# Side-chain swaps in a minibinder against a PIN-like protein

The starting design is a 64-residue helical minibinder that rests its first two helices on a bacterial DUF5615 family PIN-like protein.

Target: MKPLDFPLLADENIHPEVIVYLRESGYDIVSVSERGLSGQSDDAILNIAFQDRRIILTHDSDFGRLAILQDLPFVGIIYLRPGHIQASFTIKTIEVIQKQALSVQEKFILVAERTGNSVKIRLRQR

Starting design: SEEERLEAGRAYIELLIRSARKLRDKQELVNYMAMAAKYILQKYGSKELAEEFIRKMAEVIASR

Structure prediction before any mutation:
């Protein structure tokens, strides 16, 4: 299954235009803000995402560290790095993920890190 | 130009409304409306565009 084909929960630091871009591209996405969950702790968001069978889309946070160190259940986590004030920067990072023919199972952590015009993708499958 | 900016703003509103129709929960739609209206004000500096968006969103929310 491709990483972005899972239902997505976007962390509150994901630019609203990125949310709209993904939704209009046919992805199943809701945001922490749309769910009325702004200000919840990372471990609360992680639990809600698992209960909803959604992967977390975020720029930064302790989701992966919390899941591993506290052995908390998760479906998947996608890091889009770095964050940026312009949505077009983050959308370019997402486009590289879309172009990669990645296949993942539940319990994956994907890091997409953009430097200049280059994006490096690192995948950890648990 | 101002005309180009307002035209772009109206096109963006239509994109936002299409996105809203994919949300089924009424509370999600209310939260979405508040966030997106604030973003329209920040991006375009136009109360008229924000008010137009809110009117259209009221129709979407009422349809739930």
């Amino acid at each position: 299954m491709k990483p972005l084909d899972f239902p997505l929960l976007a962390d509150e630091n994901i630019h609203p235009e990125v949310i709209v871009y993904l939704r209009e591209s046919g992805y199943d996405i809701v945001s922490v803000s749309e769910r009325g969950l702004s200000g919840q702790s990372d471990d609360a968001i992680l639990n809600i995402a698992f209960q909803d069978r959604r992967i977390i889309l975020t720029h930064d946070s302790d989701f992966g560290r919390l899941a591993i160190l506290q052995d908390l259940p998760f479906v998947g986590i996608i890091y889009l790095r770095p964050g940026h004030i312009q949505a077009s920067f983050t959308i370019k990072t997402i486009e590289v993920i879309q172009k990669q023919a990645l296949s993942v199972q539940e319990k994956f952590i994907l890091v997409a890190e953009r430097t200049g015009n280059s994006v490096k993708i690192r995948l950890r499958q648990r | 130009s101002e005309e180009e900016r307002l035209e772009a703003g109206r096109a963006y509103i239509e994109l936002l409304i299409r996105s809203a129709r994919k949300l089924r929960d009424k509370q999600e739609l209310v939260n979405y409306m508040a966030m997106a209206a604030k973003y329209i004000l920040q991006k375009y500096g136009s109360k008229e565009l924000a008010e137009e968006f809110i009117r259209k969103m009221a129709e979407v929310i009422a349809s739930r």

The binder's first helix lies against target V20, R23 and E24. Its second reaches target H15 and E17 at one end and target E34 and R35 at the other. Every structure and binding outcome here is computed, not measured.

Each step makes one swap in the template, the best design so far. Residues belong to the binder unless labelled as the target's.

## 1. L23->F

Is the L23->F variant a weaker or stronger partner for the target? Much weaker, the prediction says. L23 sits in a loop and packs on target R23, while the phenylalanine variant has no reliable pose. A rigid, larger ring may fit poorly here.

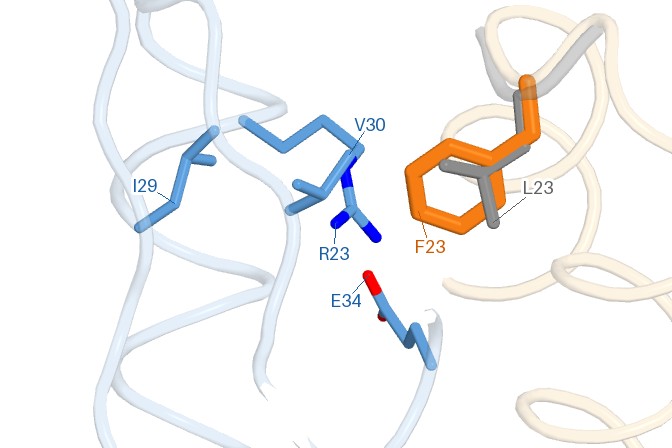
L23->F overlaid on the template's pose near target R23, with the old side chain gray, the new one orange and target residues blue. The close-ups each come from a single predicted structure, whose polar contacts are dashed; the text follows the consensus of the predictions, so the two can differ.

## 2. S19->H

Is binding preserved in the S19->H variant? No, it is predicted to fall sharply. S19, on the first helix, hydrogen-bonds to target R23 and meets target E24 through packing and a backbone hydrogen bond. Histidine leaves the pose uncertain, perhaps because it needs more room.

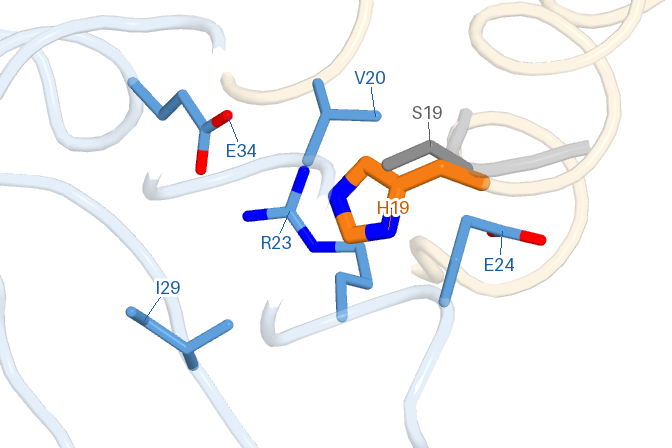
S19->H overlaid on the template's pose near target R23 and E24.

## 3. L15->I

Is the L15->I variant worse at binding than the template? No, it is predicted to be about equivalent. Leucine on the first helix packs on target V20 and E24, whereas isoleucine only grazes them. Close packing here seems dispensable, and L15 stays.

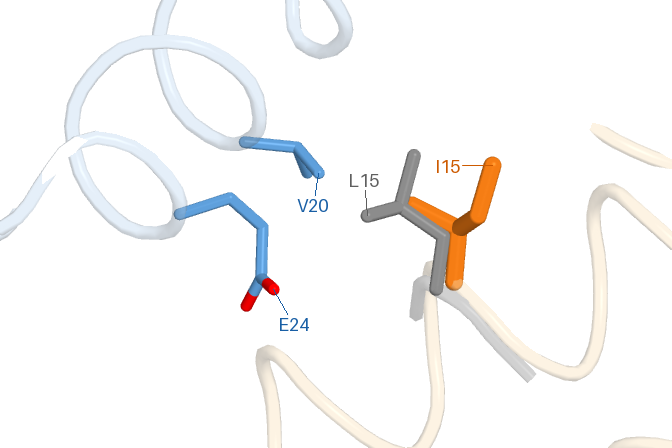
L15->I beside target V20 and E24.

## 4. Y32->R

Is the Y32->R variant a stronger or weaker binder than the template? Far weaker, as modelled. Y32, on the second helix, packs on target E34. Arginine could in principle pair with that acid, yet no dependable pose emerges, suggesting that the ring matters more than an opposite charge.

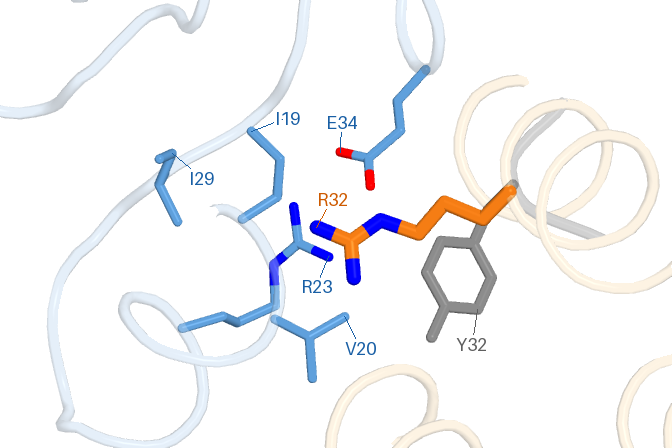
Y32->R overlaid on the template's pose near target V20, R23 and E34.

## 5. K43->L

Does K43->L make the binder bind better? No, predicted binding is much worse. K43, on the second helix, forms a salt bridge with target E17. Leucine cannot supply that charge, which probably explains why the variant is not placed with any certainty.

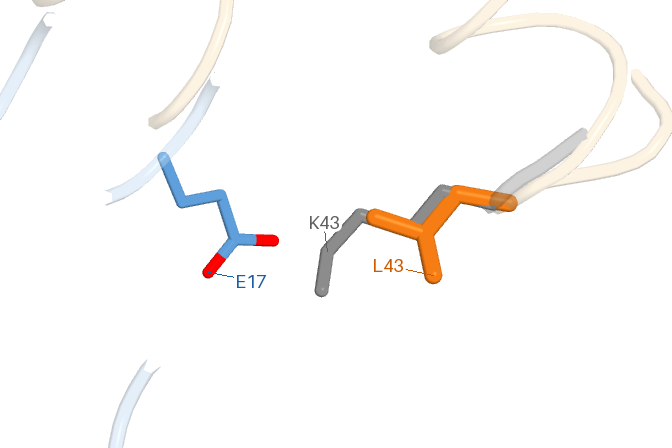
K43->L overlaid on the template's pose near target E17.

## 6. S19->D

Does S19->D give a weaker or stronger partner? A much weaker one is predicted, with no trustworthy pose. Aspartate might attract target R23, serine's hydrogen-bond partner, but it also brings extra bulk and a negative charge beside target E24.

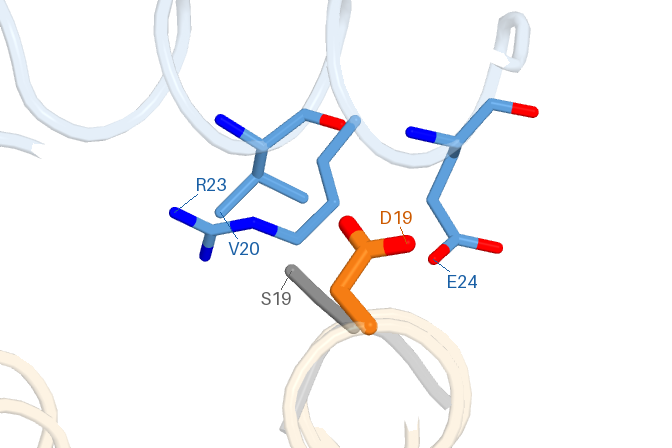
S19->D overlaid on the template's pose near target R23 and E24.

## 7. K22->Q

Does binding survive K22->Q intact? No, it is predicted to be reduced. From the first helix, K22 packs on target R23, hydrogen-bonds to its backbone and forms a salt bridge with target E24. Glutamine leaves the pose in doubt, plausibly because it is shorter and uncharged.

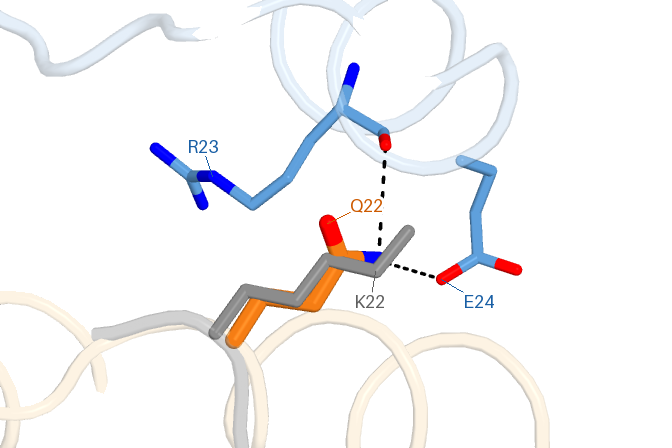
K22->Q beside target R23 and E24.

## 8. E28->Y

Is the E28->Y variant worse at binding than the template? Yes, far worse in the model. E28, on the second helix, packs against target R35 and forms a salt bridge with it. Tyrosine yields no convincing pose, so a neutral ring seems a poor substitute for the charge pair.

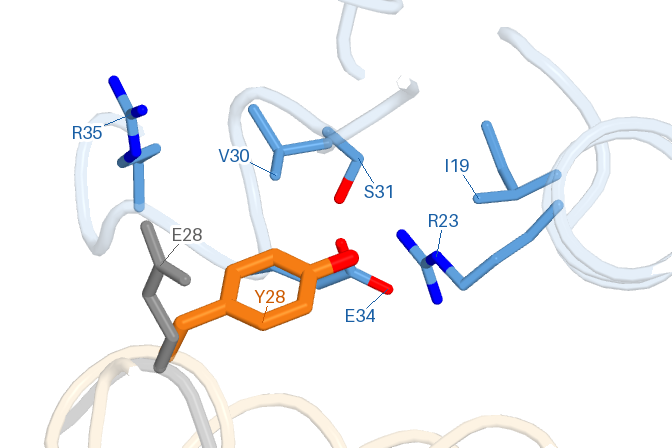
E28->Y overlaid on the template's pose near target E34 and R35.

## 9. N31->R

Does N31->R bind more strongly or more weakly than the template? More weakly, by prediction. N31, on the second helix, packs on target E34 and hydrogen-bonds to its backbone. The arginine variant has no settled pose; a short amide may suit that bond better than a long, flexible chain.

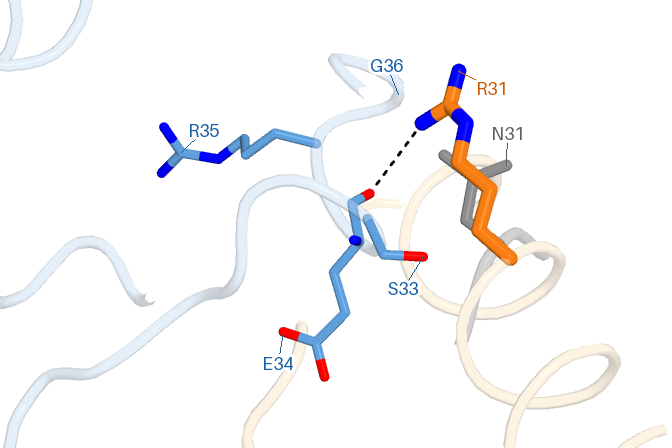
N31->R beside target S33, E34 and R35.

## 10. S19->T

Does S19->T improve binding? No, computed binding drops steeply, and the pose is unreliable. Threonine retains a hydroxyl that could bond to target R23 but adds a methyl group. Either space is very tight, or the branched side chain sits badly in the helix.

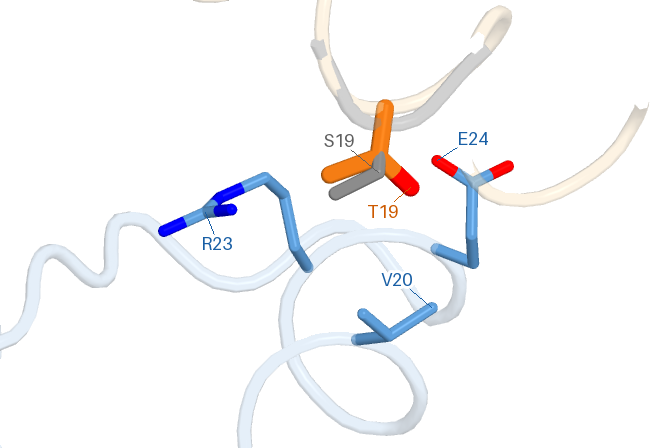
S19->T overlaid on the template's pose near target V20, R23 and E24.

## 11. L16->Q

Is the L16->Q variant a weaker or stronger partner? Much weaker, the model suggests, with no firm pose. L16, on the first helix, only brushes target V20, so its contacts do not explain the loss. Leucine may help hold the binder's own helices together.

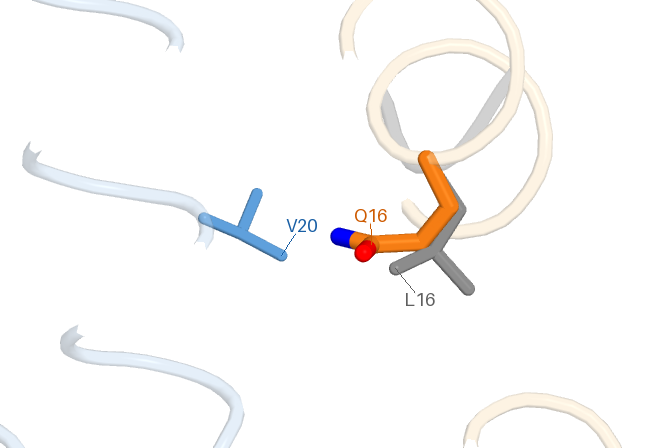
L16->Q overlaid on the template's pose near target V20.

## 12. Y39->W

Is binding preserved with Y39->W? Yes, it is predicted to be essentially preserved. Y39, on the second helix, packs on target H15 and E17 and hydrogen-bonds to the latter. Tryptophan packs on target P16 and V20 instead, while Y12 picks up a hydrogen bond to target E17. The trade appears even, and Y39 stays.

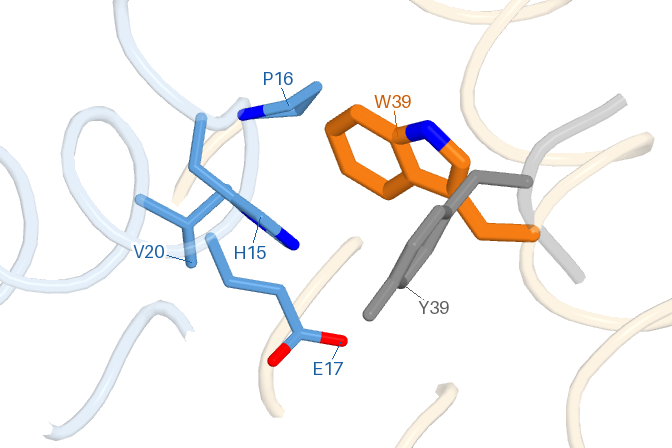
Y39->W beside target H15, P16, E17 and V20.

## 13. S19->W

Does the S19->W variant bind worse than the template? Yes, it is predicted to be far worse. Serine's bonds to target R23 and E24 give way to an undetermined pose. Histidine, aspartate, threonine and tryptophan differ chemically but are all larger than serine, making crowding the simplest shared explanation.

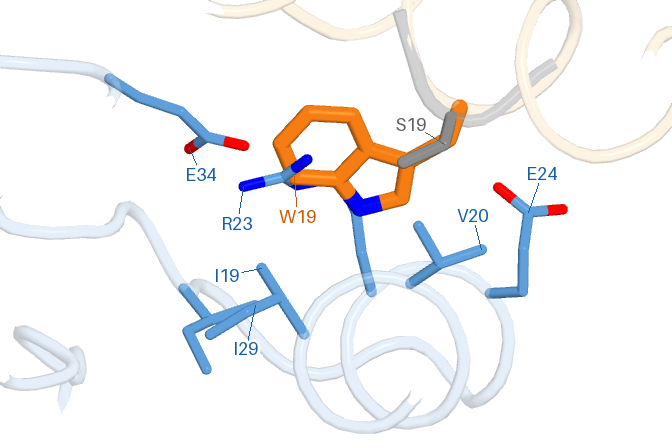
S19->W overlaid on the template's pose near target V20, R23 and E24.

## 14. A36->Y

Is the A36->Y variant a stronger or weaker binder than the template? Far stronger, as computed. A36, on the second helix, makes no lasting target contact. Tyrosine packs on target P16 and V20 and hydrogen-bonds to the backbone of that proline.

M35 and Y39 also gain packing on target P16, and L16 on target V20, although L23 loses target R23. The ring probably fills a gap over a nonpolar patch, with its hydroxyl fixing it in place. This variant becomes the template.

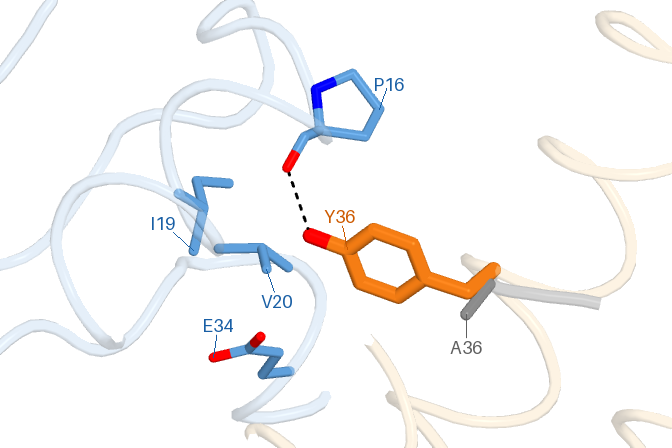
A36->Y beside target P16, I19 and V20.

## 15. E7->A

Does E7->A make the binder bind better? No, predicted binding stays about the same. Neither side chain at this first-helix position keeps contact with the target, so the interface has little to gain or lose. E7 stays.

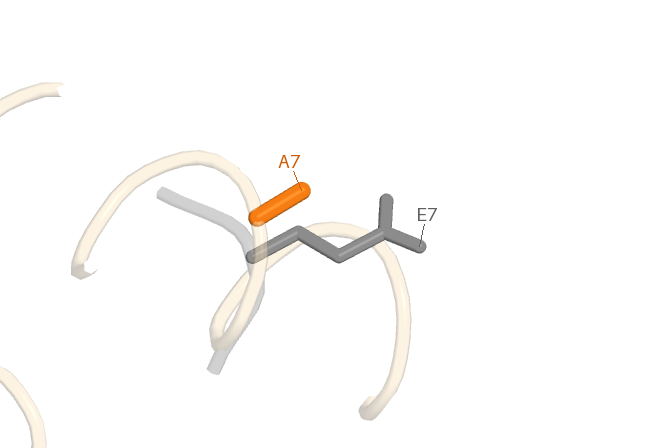
E7->A, with no target residue close enough to draw.

## 16. Y32->F

Is the Y32->F variant a weaker or stronger partner? Stronger, according to the model. Phenylalanine keeps tyrosine's packing on target E34 and adds target V20, which S19 now packs on too. Shedding the hydroxyl may let the ring settle against the valine. Together with the arginine result, this points to a preference for a nonpolar ring. F32 joins Y36 in the template.

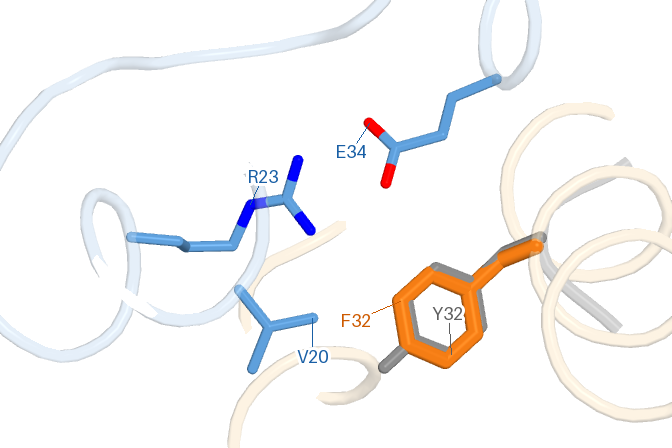
Y32->F beside target V20, R23 and E34.

## 17. Y12->M

Is binding preserved in the Y12->M variant? No, it is expected to weaken. Y12, on the first helix, lightly touches target E17 and V20. Methionine packs on target E17, while R18 gains packing on target E24 and L23 on target R23. However, S19 and K22 lose their packing on target E24, and F32 loses target V20. The tyrosine may help keep the helices seated.

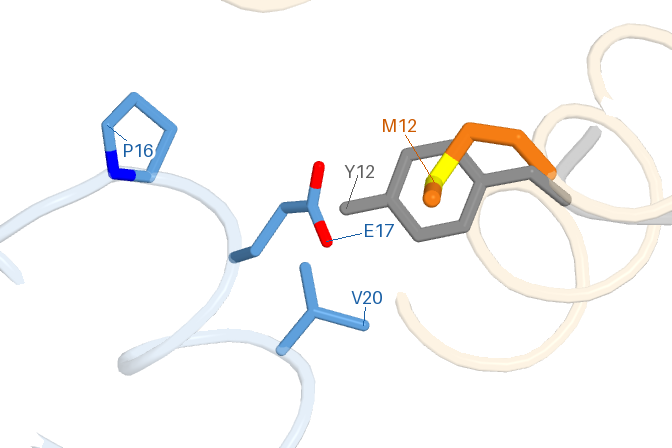
Y12->M beside target P16, E17 and V20.

## 18. E7->A

Is E7->A, now made alongside F32, worse at binding than the template? No, the two are again predicted to be about equal. Neither glutamate nor alanine engages the target steadily, and the swap is not carried forward.

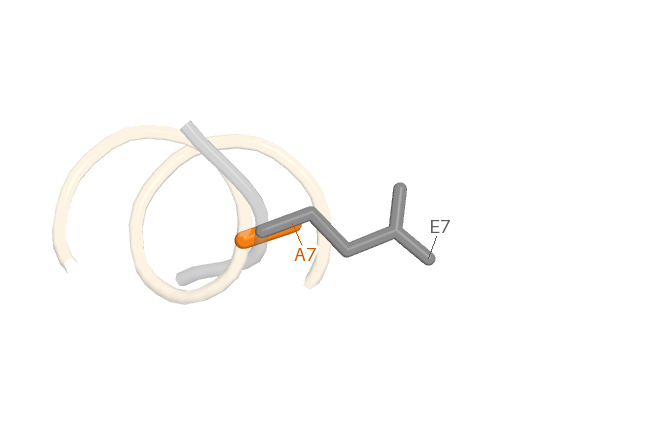
E7->A, with no target residue within drawing range.

## 19. E51->D

Is the E51->D variant a stronger or weaker binder? Neither: it is modelled about on par with the template. The swap shortens an acid on the third helix, and neither version holds a target contact. E51 stays.

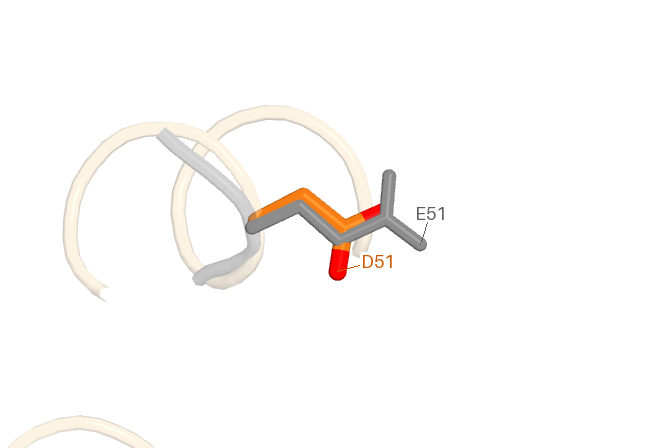
E51->D, with no target residue near enough to show.

## What the target asks of a binder

The best design carries A36->Y and Y32->F. It is predicted to bind far better than the start, with a confidently modelled interface.

Best design: SEEERLEAGRAYIELLIRSARKLRDKQELVNFMAMYAKYILQKYGSKELAEEFIRKMAEVIASR

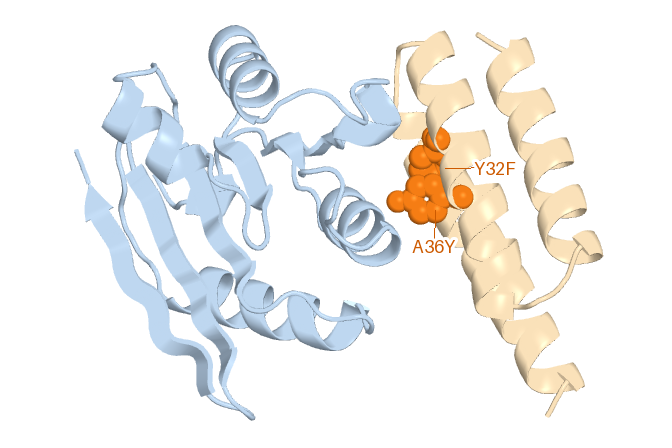
The whole complex, with the target pale blue, the binder pale orange and the side chains changed from the start as orange spheres.

The predictions favor covering target P16 and V20 with rings: a tyrosine at binder position 36 that also bonds to the target's backbone, and a phenylalanine at 32. L15, L16, M35 and Y39 complete this packing, with isoleucine at 15 and tryptophan at 39 tolerated in the starting design.

Around that patch, they favor matched charges, with K22 facing target E24, E28 facing target R35 and K43 facing target E17. Short polar side chains suit the close hydrogen bonds, S19 to target R23 and N31 to the backbone of target E34.

They argue against enlarging S19, neutralizing those charge pairs, making L16 polar, putting phenylalanine at 23 or replacing Y12 with methionine. Arginine at 31 or 32 is also disfavored, even with an acidic target residue close by.